The first cysteine of a Cys-Gly-Pro-Cys motif is the landmark of this site: thioredoxins use that pair of cysteines to reduce disulfide bonds in other proteins. The target here is thioredoxin from a Candidatus Melainabacteria bacterium, and the binder is a minibinder of 69 residues.

Target sequence: MKEAFIIFVIALIIGSIWNGSQQPGGTSSAPQQTPGAAQQTASEEALNSMASVDESNFESEVIDSQTPVLVDFYADTCGPCKKMEPILAEVATEYQGSLKVARVDVLRAPHLAQKYQISSIPVFMVFKEGKCEYSTTGAMPKTQVVAMVKPYLESQKPGTGTAAD

Starting design: SPDTYHLYRIGENAFALVYLDDNEFEAYIAYDPDDDEDDKEYYKKLYYRIVDEYKRDGKIPDFLKQYQQ

Co-folded model of the target and the binder:
């Protein structure tokens, strides 16, 4: 399987009318817009609390999961997606054992993006028992993330997840 | 409005990402560096077309709808 590499040709931020003539006549912007590692401590803890998912492990990490899975479809160039990262890490830590948080980079998982008809990012899907039970689009505050997943949070063991618990 | 980037699959392993807010427009092309040069040139032409049509119409270009499935 080929890995998709992200090459940024041009990012134009037009606050009125500007940057309309960025014509690369030999421009050299290195096509490495890989994720920065400037926040290694926070990034390392976030990675430990969230699963990195792609086409090779989506079945095992999401479909076959014994707990509900919140899936974040994102890309590194997406500002709203990056704002969600610390929020999702907090949710993943808070609900560890009851919820798995998985992140799919749509630029590295084109067939997943097509299968789930991802036409904007971020998209959040809640999977339970291998089925997508809820889907919503756009960055949101932590309170909305919690409200979205909370109806699906149950004990994985029927004996421990009864109303008596 | 929801804070989102629009994703368009313009090739098997190639995408355009487009954002438009009141005063900000962002467009990106992502593709496999190992793709054929003809395909890469096609994606770059799409980028310039996205920018040119935005400058003309002030909106996300309608032709991108063909890449949404």
């Amino acid at each position: 399987m080929k890995e998709a590499f992200i090459i940024f040709v041009i990012a134009l931020i037009i606050g009125s009318i500007w940057n309309g003539s960025q014509q690369p006549g030999g421009t050299s912007s290195a096509p490495q817009q890989t994720p920065g590692a400037a926040q290694q401590t926070a990034s390392e803890e976030a990675l430990n609390s969230m699963a990195s998912v792609d086409e090779s492990n989506f079945e095992s990490e999401v479909i076959d999961s014994q707990t509900p899975v919140l899936v974040d479809f994102y890309a590194d160039t997406c500002g709203p997606c990056k704002k969600m990262e610390p929020i999702l890490a907090e949710v993943a830590t808070e609900y560890q054992g009851s919820l798995k948080v998985a992140r799919v980079d749509v630029l590295r998982a084109p067939h997943l993006a097509q299968k789930y008809q991802i036409s904007s990012i971020p998209v959040f899907m809640v999977f339970k028992e291998g089925k997508c039970e809820y889907s919503t689009t756009g960055a949101m505050p932590k309170t909305q993330v919690v409200a979205m997943v909370k109806p699906y949070l149950e004990s994985q063991k029927p004996g421990t997840g009864t109303a008596a618990d | 409005s929801p804070d989102t980037y629009h994703l368009y699959r313009i090739g098997e392993n190639a995408f355009a990402l487009v954002y438009l807010d009141d005063n900000e427009f962002e467009a990106y092309i992502a593709y496999d560096p190992d793709d054929d040069e003809d395909d890469k040139e096609y994606y770059k032409k799409l980028y310039y077309r996205i920018v040119d049509e935005y400058k003309r119409d002030g909106k996300i270009p309608d032709f991108l709808k063909q890449y949404q499935q």

On the target, that cysteine is Cys78. Pro80 and the positively charged Lys83 lie close by, as do the loop from Ile118 to Pro122 and the short stretch from Thr137 to Ala139. Val106, Leu107 and Pro110 extend the surface to one side, and a very hydrophobic N-terminal segment, Ala4 to Gly15, extends it further. The starting binder lays its N-terminal loop and first strand along the Ile118 to Pro122 loop, where its Tyr5 and Leu7 pair backbone to backbone with the target's Ile121 and Ser119. Its second strand faces Leu107 and Pro110, and its third runs beside the N-terminal segment.

The structures and outcomes below all come from a computational model; they are likely, but no experiment has verified them.

## Trial 1: Y31F

The substitution removes the hydroxyl from Tyr31, on the binder's third strand, where the ring rests against the target's Ile7. It is favored by the calculation, and Phe31 enters the working design. The new ring makes only light contact with the target's Phe5. A plain ring is at home in such greasy surroundings, but the contacts themselves do not explain the gain.

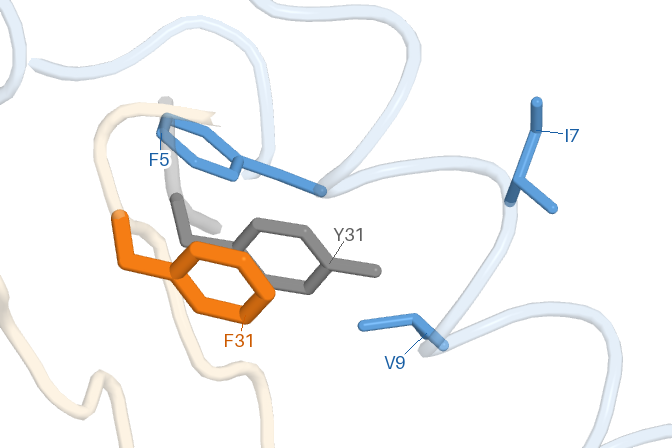
Y31F, with the old side chain in gray, the new one in orange and the target's Phe5, Ile7 and Val9 in blue. Here and below, any dashes link polar atoms that lie close in one sampled model; only those that persist from model to model count as bonds in the text.

## Trial 2: D3E

Asp3 sits in the binder's N-terminal loop, against the target's Ala139, and the two residues share a backbone-to-backbone hydrogen bond. The substitution keeps the negative charge and lengthens the side chain. It is predicted to diminish binding, so Asp3 stays. Glu3 reaches Pro80 and forms a salt bridge with Lys83, but the backbone bond to Ala139 is gone, and the binder's Arg9 loses its contact with Pro110. The longer acid probably gains its charge pairing at the expense of the loop's fit.

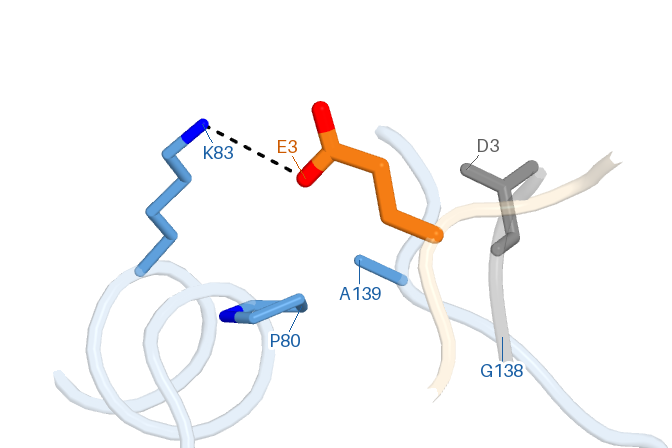
D3E beside the target's Pro80, Lys83, Gly138 and Ala139.

## Trial 3: L7I + Y28E

Leu7, on the first strand, nestles among the target's Val106, Ile118 and Ser119 and pairs with Ser119 through its backbone. Tyr28, on the third strand, lies against Val9 and Thr77. One substitution moves a branch in an aliphatic side chain; the other swaps an aromatic ring for a charged acid. Together they are predicted to destabilize the complex severely, and the working design is unchanged. The model no longer places the binder dependably, so there are no new contacts to read. A charge facing Val9 is a plausible cost, but the pair cannot be separated.

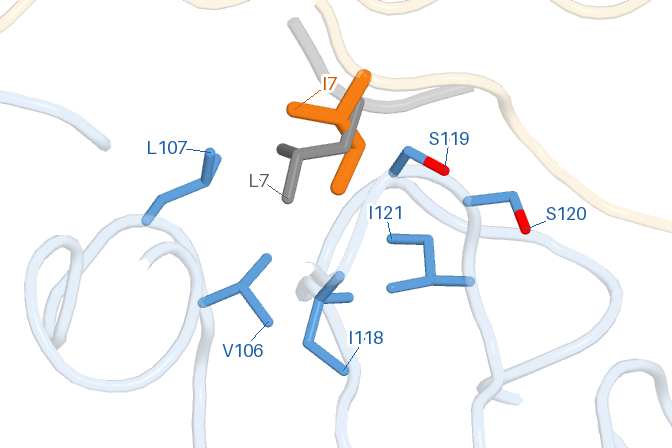
L7I, with the target's Val106, Leu107, Ile118, Ser119, Ser120 and Ile121.

## Trial 4: T4A

Thr4 lies in the N-terminal loop against the target's Ile121. The substitution trims it to a methyl group. It is predicted to boost binding, and Ala4 joins the working design. Ala4 grazes the target from Pro80 through Ser120, Ile121 and Pro122 to Thr137 and Gly138, while the binder's Pro2 now rests on Thr137. Leu17, on the second strand, gives up its contacts with Leu107 and Ile121. The likely reason is size: a small residue lets the loop sit close here.

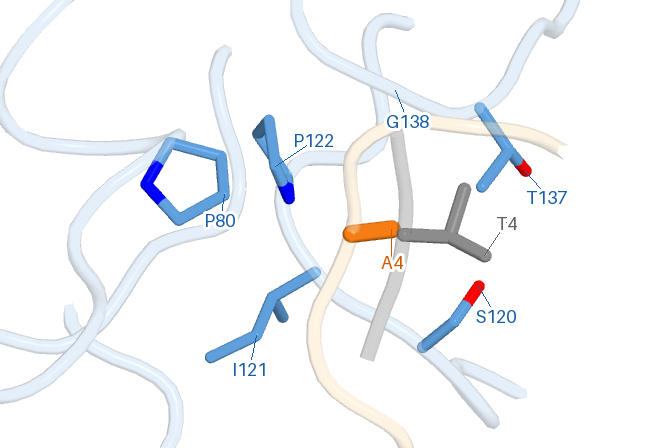
T4A, with the target's Pro80, Ser120, Ile121, Pro122, Thr137 and Gly138.

## Trial 5: F15Y

Phe15, on the second strand, covers the target's Leu107 and Pro110. The substitution adds a hydroxyl to the ring. It is disfavored by the calculation, and Phe15 is kept. Tyr15 still covers the same two residues, so the contacts show no loss. The added polar group may simply be a poor match for a hydrophobic patch.

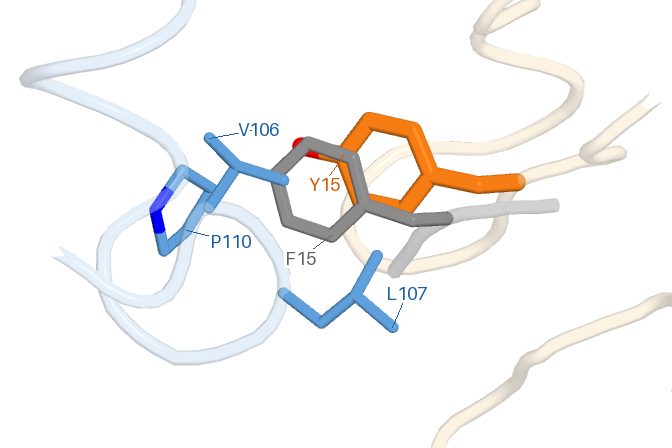
F15Y over the target's Val106, Leu107 and Pro110.

## Trial 6: E24G + A30S

Both positions are on the third strand. Glu24 brushes the target's Ile14, and Ala30 sits against Leu107. The first substitution removes a charged side chain altogether, and the second adds a small hydroxyl. The pair is predicted to stabilize the complex, and both changes are carried forward. Gly24 has no lasting contact with the target, Ser30 keeps its place against Leu107, and the whole binder settles into a somewhat different position. The contacts do not say which substitution helps, or why.

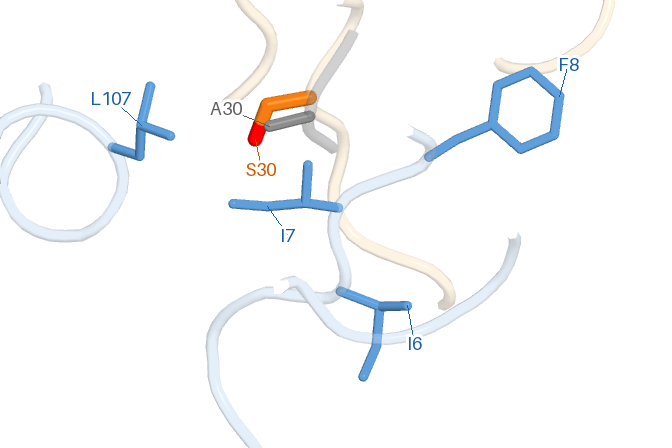
A30S, with the target's Ile6, Ile7, Phe8 and Leu107.

## Trial 7: D32E

Asp32, in the loop after the third strand, lightly touches the target's Ala4 and Ile6. The substitution keeps the charge on a longer side chain. Binding is predicted to diminish, and the working design keeps Asp32. Glu32 now lies against the target's Phe5, displacing the binder's Pro33 from that ring, even as the side chain of the binder's Tyr47 gains a hydrogen bond to the backbone of Leu12. An acid is probably a poorer partner for Phe5 than a proline is.

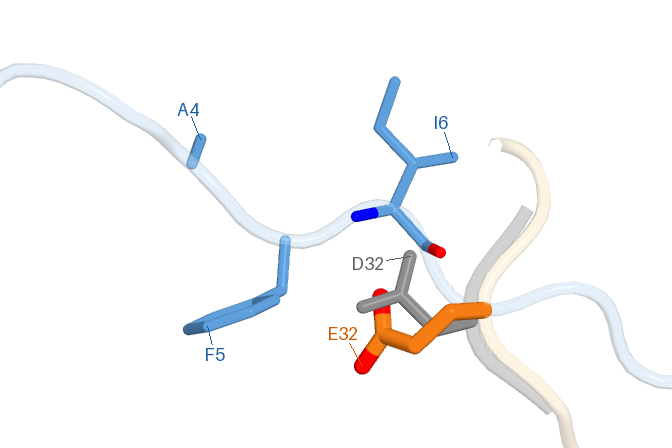
D32E near the target's Ala4, Phe5 and Ile6.

## Trial 8: D3S + Y47W

In the current pose, Asp3 touches the target's Pro80 and Ala139, forms a salt bridge with Lys83 and bonds to Ala139 through its backbone. Tyr47, on the binder's first helix, leans on Ile10. One substitution removes the acid, and the other enlarges an aromatic ring. The pair is strongly disfavored by the calculation and is not adopted. Ser3 keeps only the backbone bond, Trp47 still leans on Ile10, and Pro2 leaves Thr137. Losing the negative charge opposite Lys83 is a likely contributor, though Trp47 may share the blame.

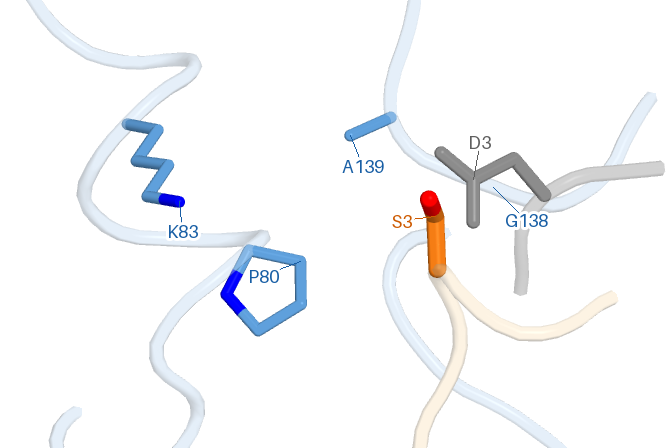
D3S, with the target's Pro80, Lys83, Gly138 and Ala139.

## Trial 9: F25S

Phe25, on the third strand, presses against the target's Leu12. The substitution replaces its large ring with a small polar group. It is predicted to destabilize the complex by a wide margin, so Phe25 remains. Ser25 finds no lasting contact, the binder shifts, and Pro33 comes away from Phe5. The simplest inference is that the lost hydrophobic bulk is not replaced by anything.

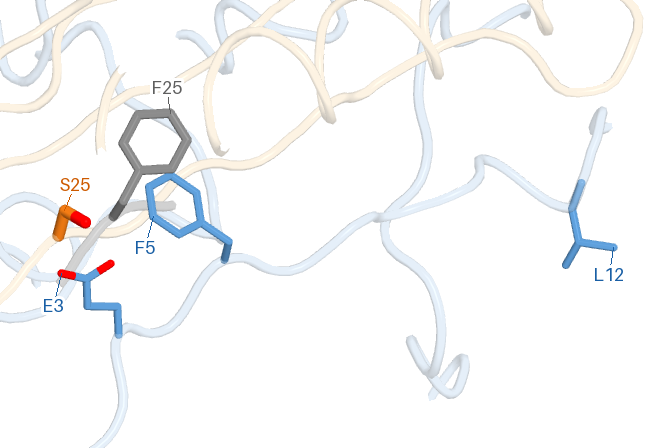
F25S, with the target's Glu3, Phe5 and Leu12.

## Trial 10: A4L

Position 4 is tested again, this time with a bulky aliphatic side chain in place of Ala4, which skims the target from Pro80 to Gly138. The substitution is predicted to diminish binding greatly, and Ala4 stays. Leu4 presses on Ser120, the binder moves, and Pro2 and Pro33 lose Thr137 and Phe5, although Tyr47 picks up Val9. The extra bulk probably pushes the loop out of its close fit.

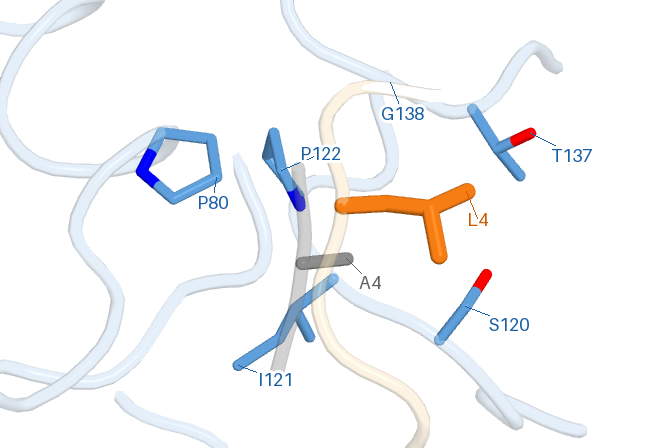
A4L, with the target's Pro80, Ser120, Ile121, Pro122, Thr137 and Gly138.

## Trial 11: A27N + D32N

Ala27, on the third strand, skims the target's Ile10 and Ala11, while Asp32 touches Ala4 and Ile6 lightly. Both become asparagine, which is polar but uncharged. The calculation disfavors the pair heavily, and neither is retained. Neither asparagine holds a lasting contact, and the shifted binder loses the salt bridge between Asp3 and Lys83 along with the contacts of Pro2 and Pro33. A polar amide beside Ile10 is a plausible problem, but the two effects cannot be separated.

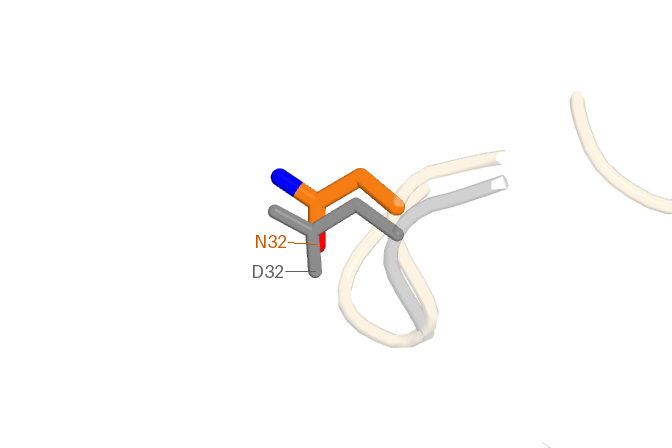
D32N, with the old binder laid onto the new pose and no target residue close enough to be drawn.

## Trial 12: L7E + Y28W

Leu7 still sits among Val106, Ile118 and Ser119, with its backbone bond to Ser119, and Tyr28 covers Val9, Ala11 and Thr77. The substitutions put an acid at position 7 and a larger aromatic at position 28. Together they are predicted to destabilize the complex severely, and the working design stands. The binder again has no dependable placement. A negative charge among hydrophobic side chains is the likelier fault, but Trp28 cannot be cleared.

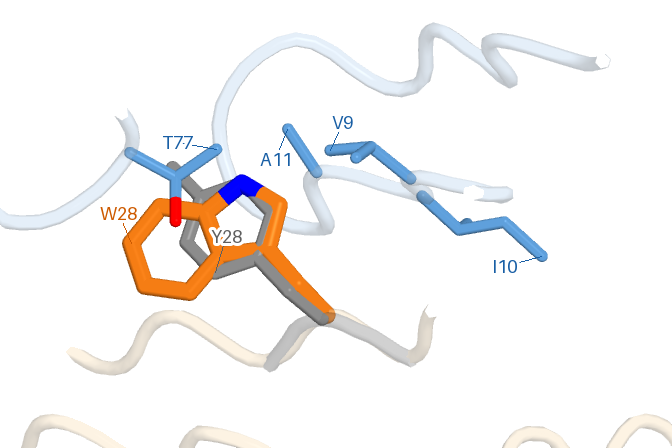
Y28W laid onto the earlier design's pose, with the target's Val9, Ile10, Ala11 and Thr77.

## Trial 13: F15M

Phe15 still covers Leu107 and Pro110. The substitution keeps the position hydrophobic but exchanges the ring for a flexible chain. A large drop in binding is predicted, and Phe15 is retained. Met15 touches the same residues, and the binder's Asp32 even gains a salt bridge with the target's Lys2, so the contacts do not account for the loss. The flat, rigid ring may suit this patch better.

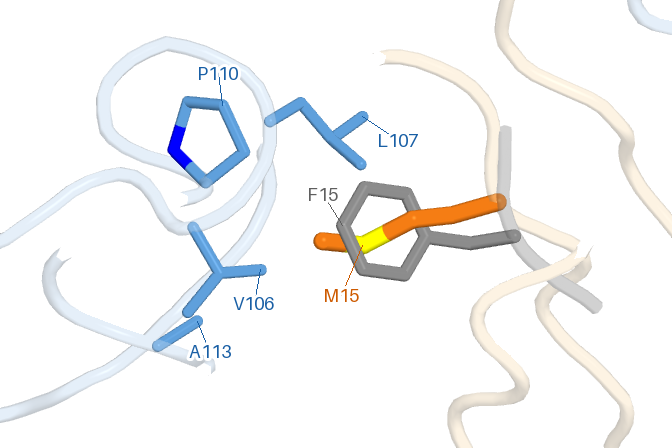
F15M, with the target's Val106, Leu107, Pro110 and Ala113.

## Trial 14: D3A + F31Y

Asp3 has its salt bridge with Lys83, its backbone bond to Ala139 and its contact with Pro80; Phe31 rests on the target's Phe8. The substitutions remove the acid and restore the original tyrosine. The pair is disfavored by the calculation, and the working design does not change. Ala3 keeps Pro80 and the backbone bond, Tyr31 only grazes Ala4 and Phe5, and Pro2 loses Thr137. The missing charge opposite Lys83 fits the result, without being isolated as its cause.

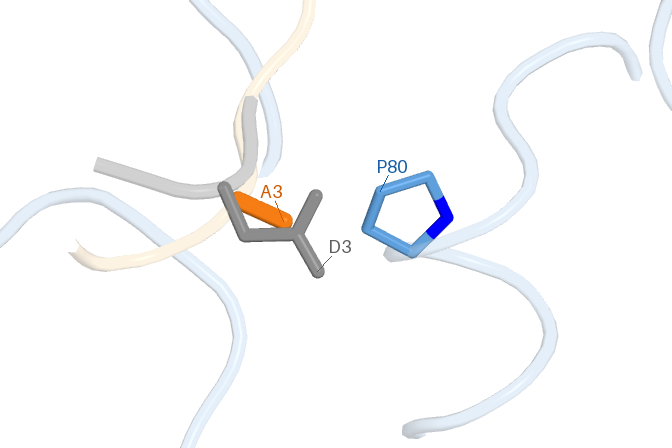
D3A, with the old binder laid onto the new pose beside the target's Pro80.

## Trial 15: E12K + Q69M

Glu12, in the loop between the first two strands, brushes the target's Pro110. Gln69, the last residue of the binder, uses its side chain to hydrogen-bond to the backbone of Ile118. The substitutions reverse a charge and replace a polar end with a hydrophobic one. Together they are predicted to boost binding, and both enter the working design. Lys12 still only brushes Pro110, whereas Met69 spreads over Ala113, Gln114 and Gln117. That new hydrophobic contact is the more visible change, though the credit remains shared.

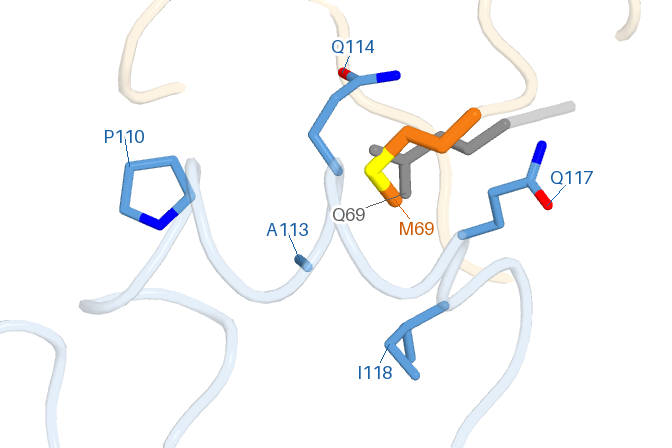
Q69M, with the target's Pro110, Ala113, Gln114, Gln117 and Ile118.

## Trial 16: Y5W + L7F

Tyr5 touches Cys78 and Pro80 and pairs with Ile121 through its backbone; Leu7 holds its place by Val106, Ile118 and Ser119. Both substitutions install larger aromatic rings. They are predicted to destabilize the complex severely, and neither is kept. No reliable placement emerges. Excess bulk along this closely paired strand is a reasonable guess, with no way to tell which ring matters more.

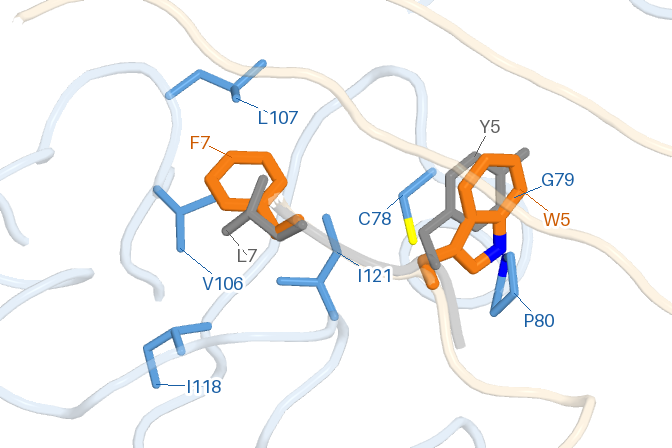
L7F and Y5W laid onto the earlier design's pose, with the target's Cys78, Gly79, Pro80, Val106, Leu107, Ile118 and Ile121.

## Trial 17: F31Y

This substitution returns tyrosine to position 31 on its own, where Phe31 lightly touches the target's Ile7. The calculation is indifferent: predicted binding is about the same, and Phe31 stays. Tyr31 grazes Phe5 and Ile6 instead. With such light contact either way, the hydroxyl appears to matter little in this context.

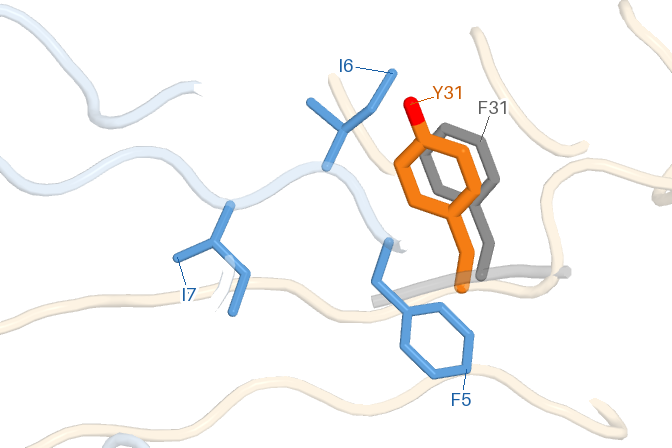
F31Y, with the target's Phe5, Ile6 and Ile7.

## Trial 18: L7Q + K44L

Leu7 keeps its hydrophobic contacts and its backbone bond to Ser119, while Lys44, on the first helix, has no lasting contact with the target. The substitutions put a polar amide at position 7 and an aliphatic chain at position 44. The pair is predicted to destabilize the complex severely, and it is not adopted. Once more the binder cannot be placed with confidence. An amide is a poor substitute for leucine beside Val106 and Ile118, though Leu44 is not excluded as a cause.

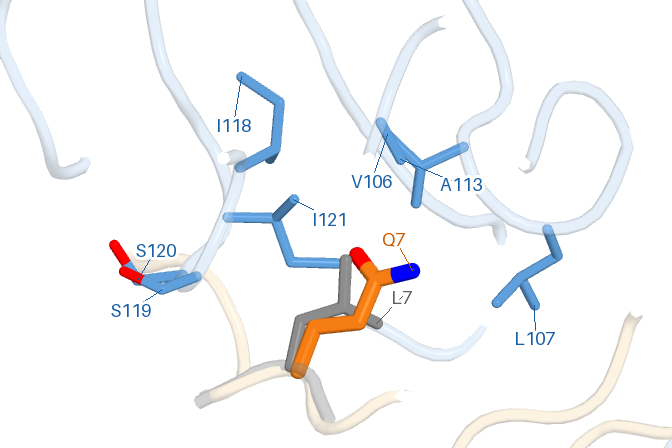
L7Q laid onto the earlier design's pose, with the target's Val106, Leu107, Ala113, Ile118, Ser119, Ser120 and Ile121.

## The final design

The best design overall is the one that emerges from trial 15. It carries T4A, E12K, E24G, A30S, Y31F and Q69M, and its predicted binding is far better than that of the start.

Final design: SPDAYHLYRIGKNAFALVYLDDNGFEAYISFDPDDDEDDKEYYKKLYYRIVDEYKRDGKIPDFLKQYQM

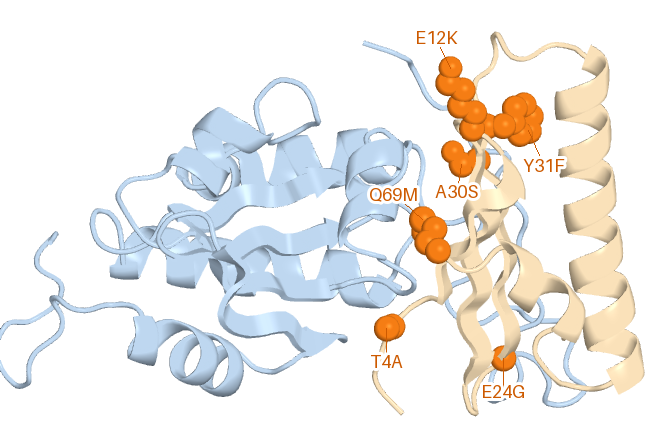
The whole final complex, with the target in pale blue, the binder in pale orange and the side chains that differ from the start as orange spheres.

## What this target wants from a binder

The predictions favor a binder whose N-terminal loop and first strand lie close along the target's Ile118 to Pro122 loop. Position 4 wants a small side chain: alanine improves on threonine, and leucine is much worse. Position 3 favors aspartate, which can pair with Lys83 while its backbone bonds to Ala139. Glutamate alone is worse, and serine and alanine also fare worse, though each arrives with another change.

Position 7 appears to want leucine, facing Val106 and Ile118. Isoleucine, glutamate, phenylalanine and glutamine all accompany severe losses, but always with a partner substitution. Tyr5 and Tyr28 are best left alone on similar, equally unseparated evidence.

Position 15 calls for phenylalanine over Leu107 and Pro110; a hydroxyl hurts, and losing the ring hurts more. Position 25 needs hydrophobic bulk against Leu12, as serine there is very costly. Position 32 prefers aspartate to glutamate. Position 31 accepts phenylalanine or tyrosine in the later design. A methionine at position 69, covering Ala113, Gln114 and Gln117, looks useful, but it shares its credit with Lys12, just as Gly24 and Ser30 share theirs.

What to avoid, then, is bulk in the close-fitting N-terminal loop, polar additions over the Leu107 and Pro110 patch, and the loss of the acid opposite Lys83. Keeping a contact is no guarantee either: at position 15, both replacements touch the same target residues as phenylalanine and are still predicted to bind less well.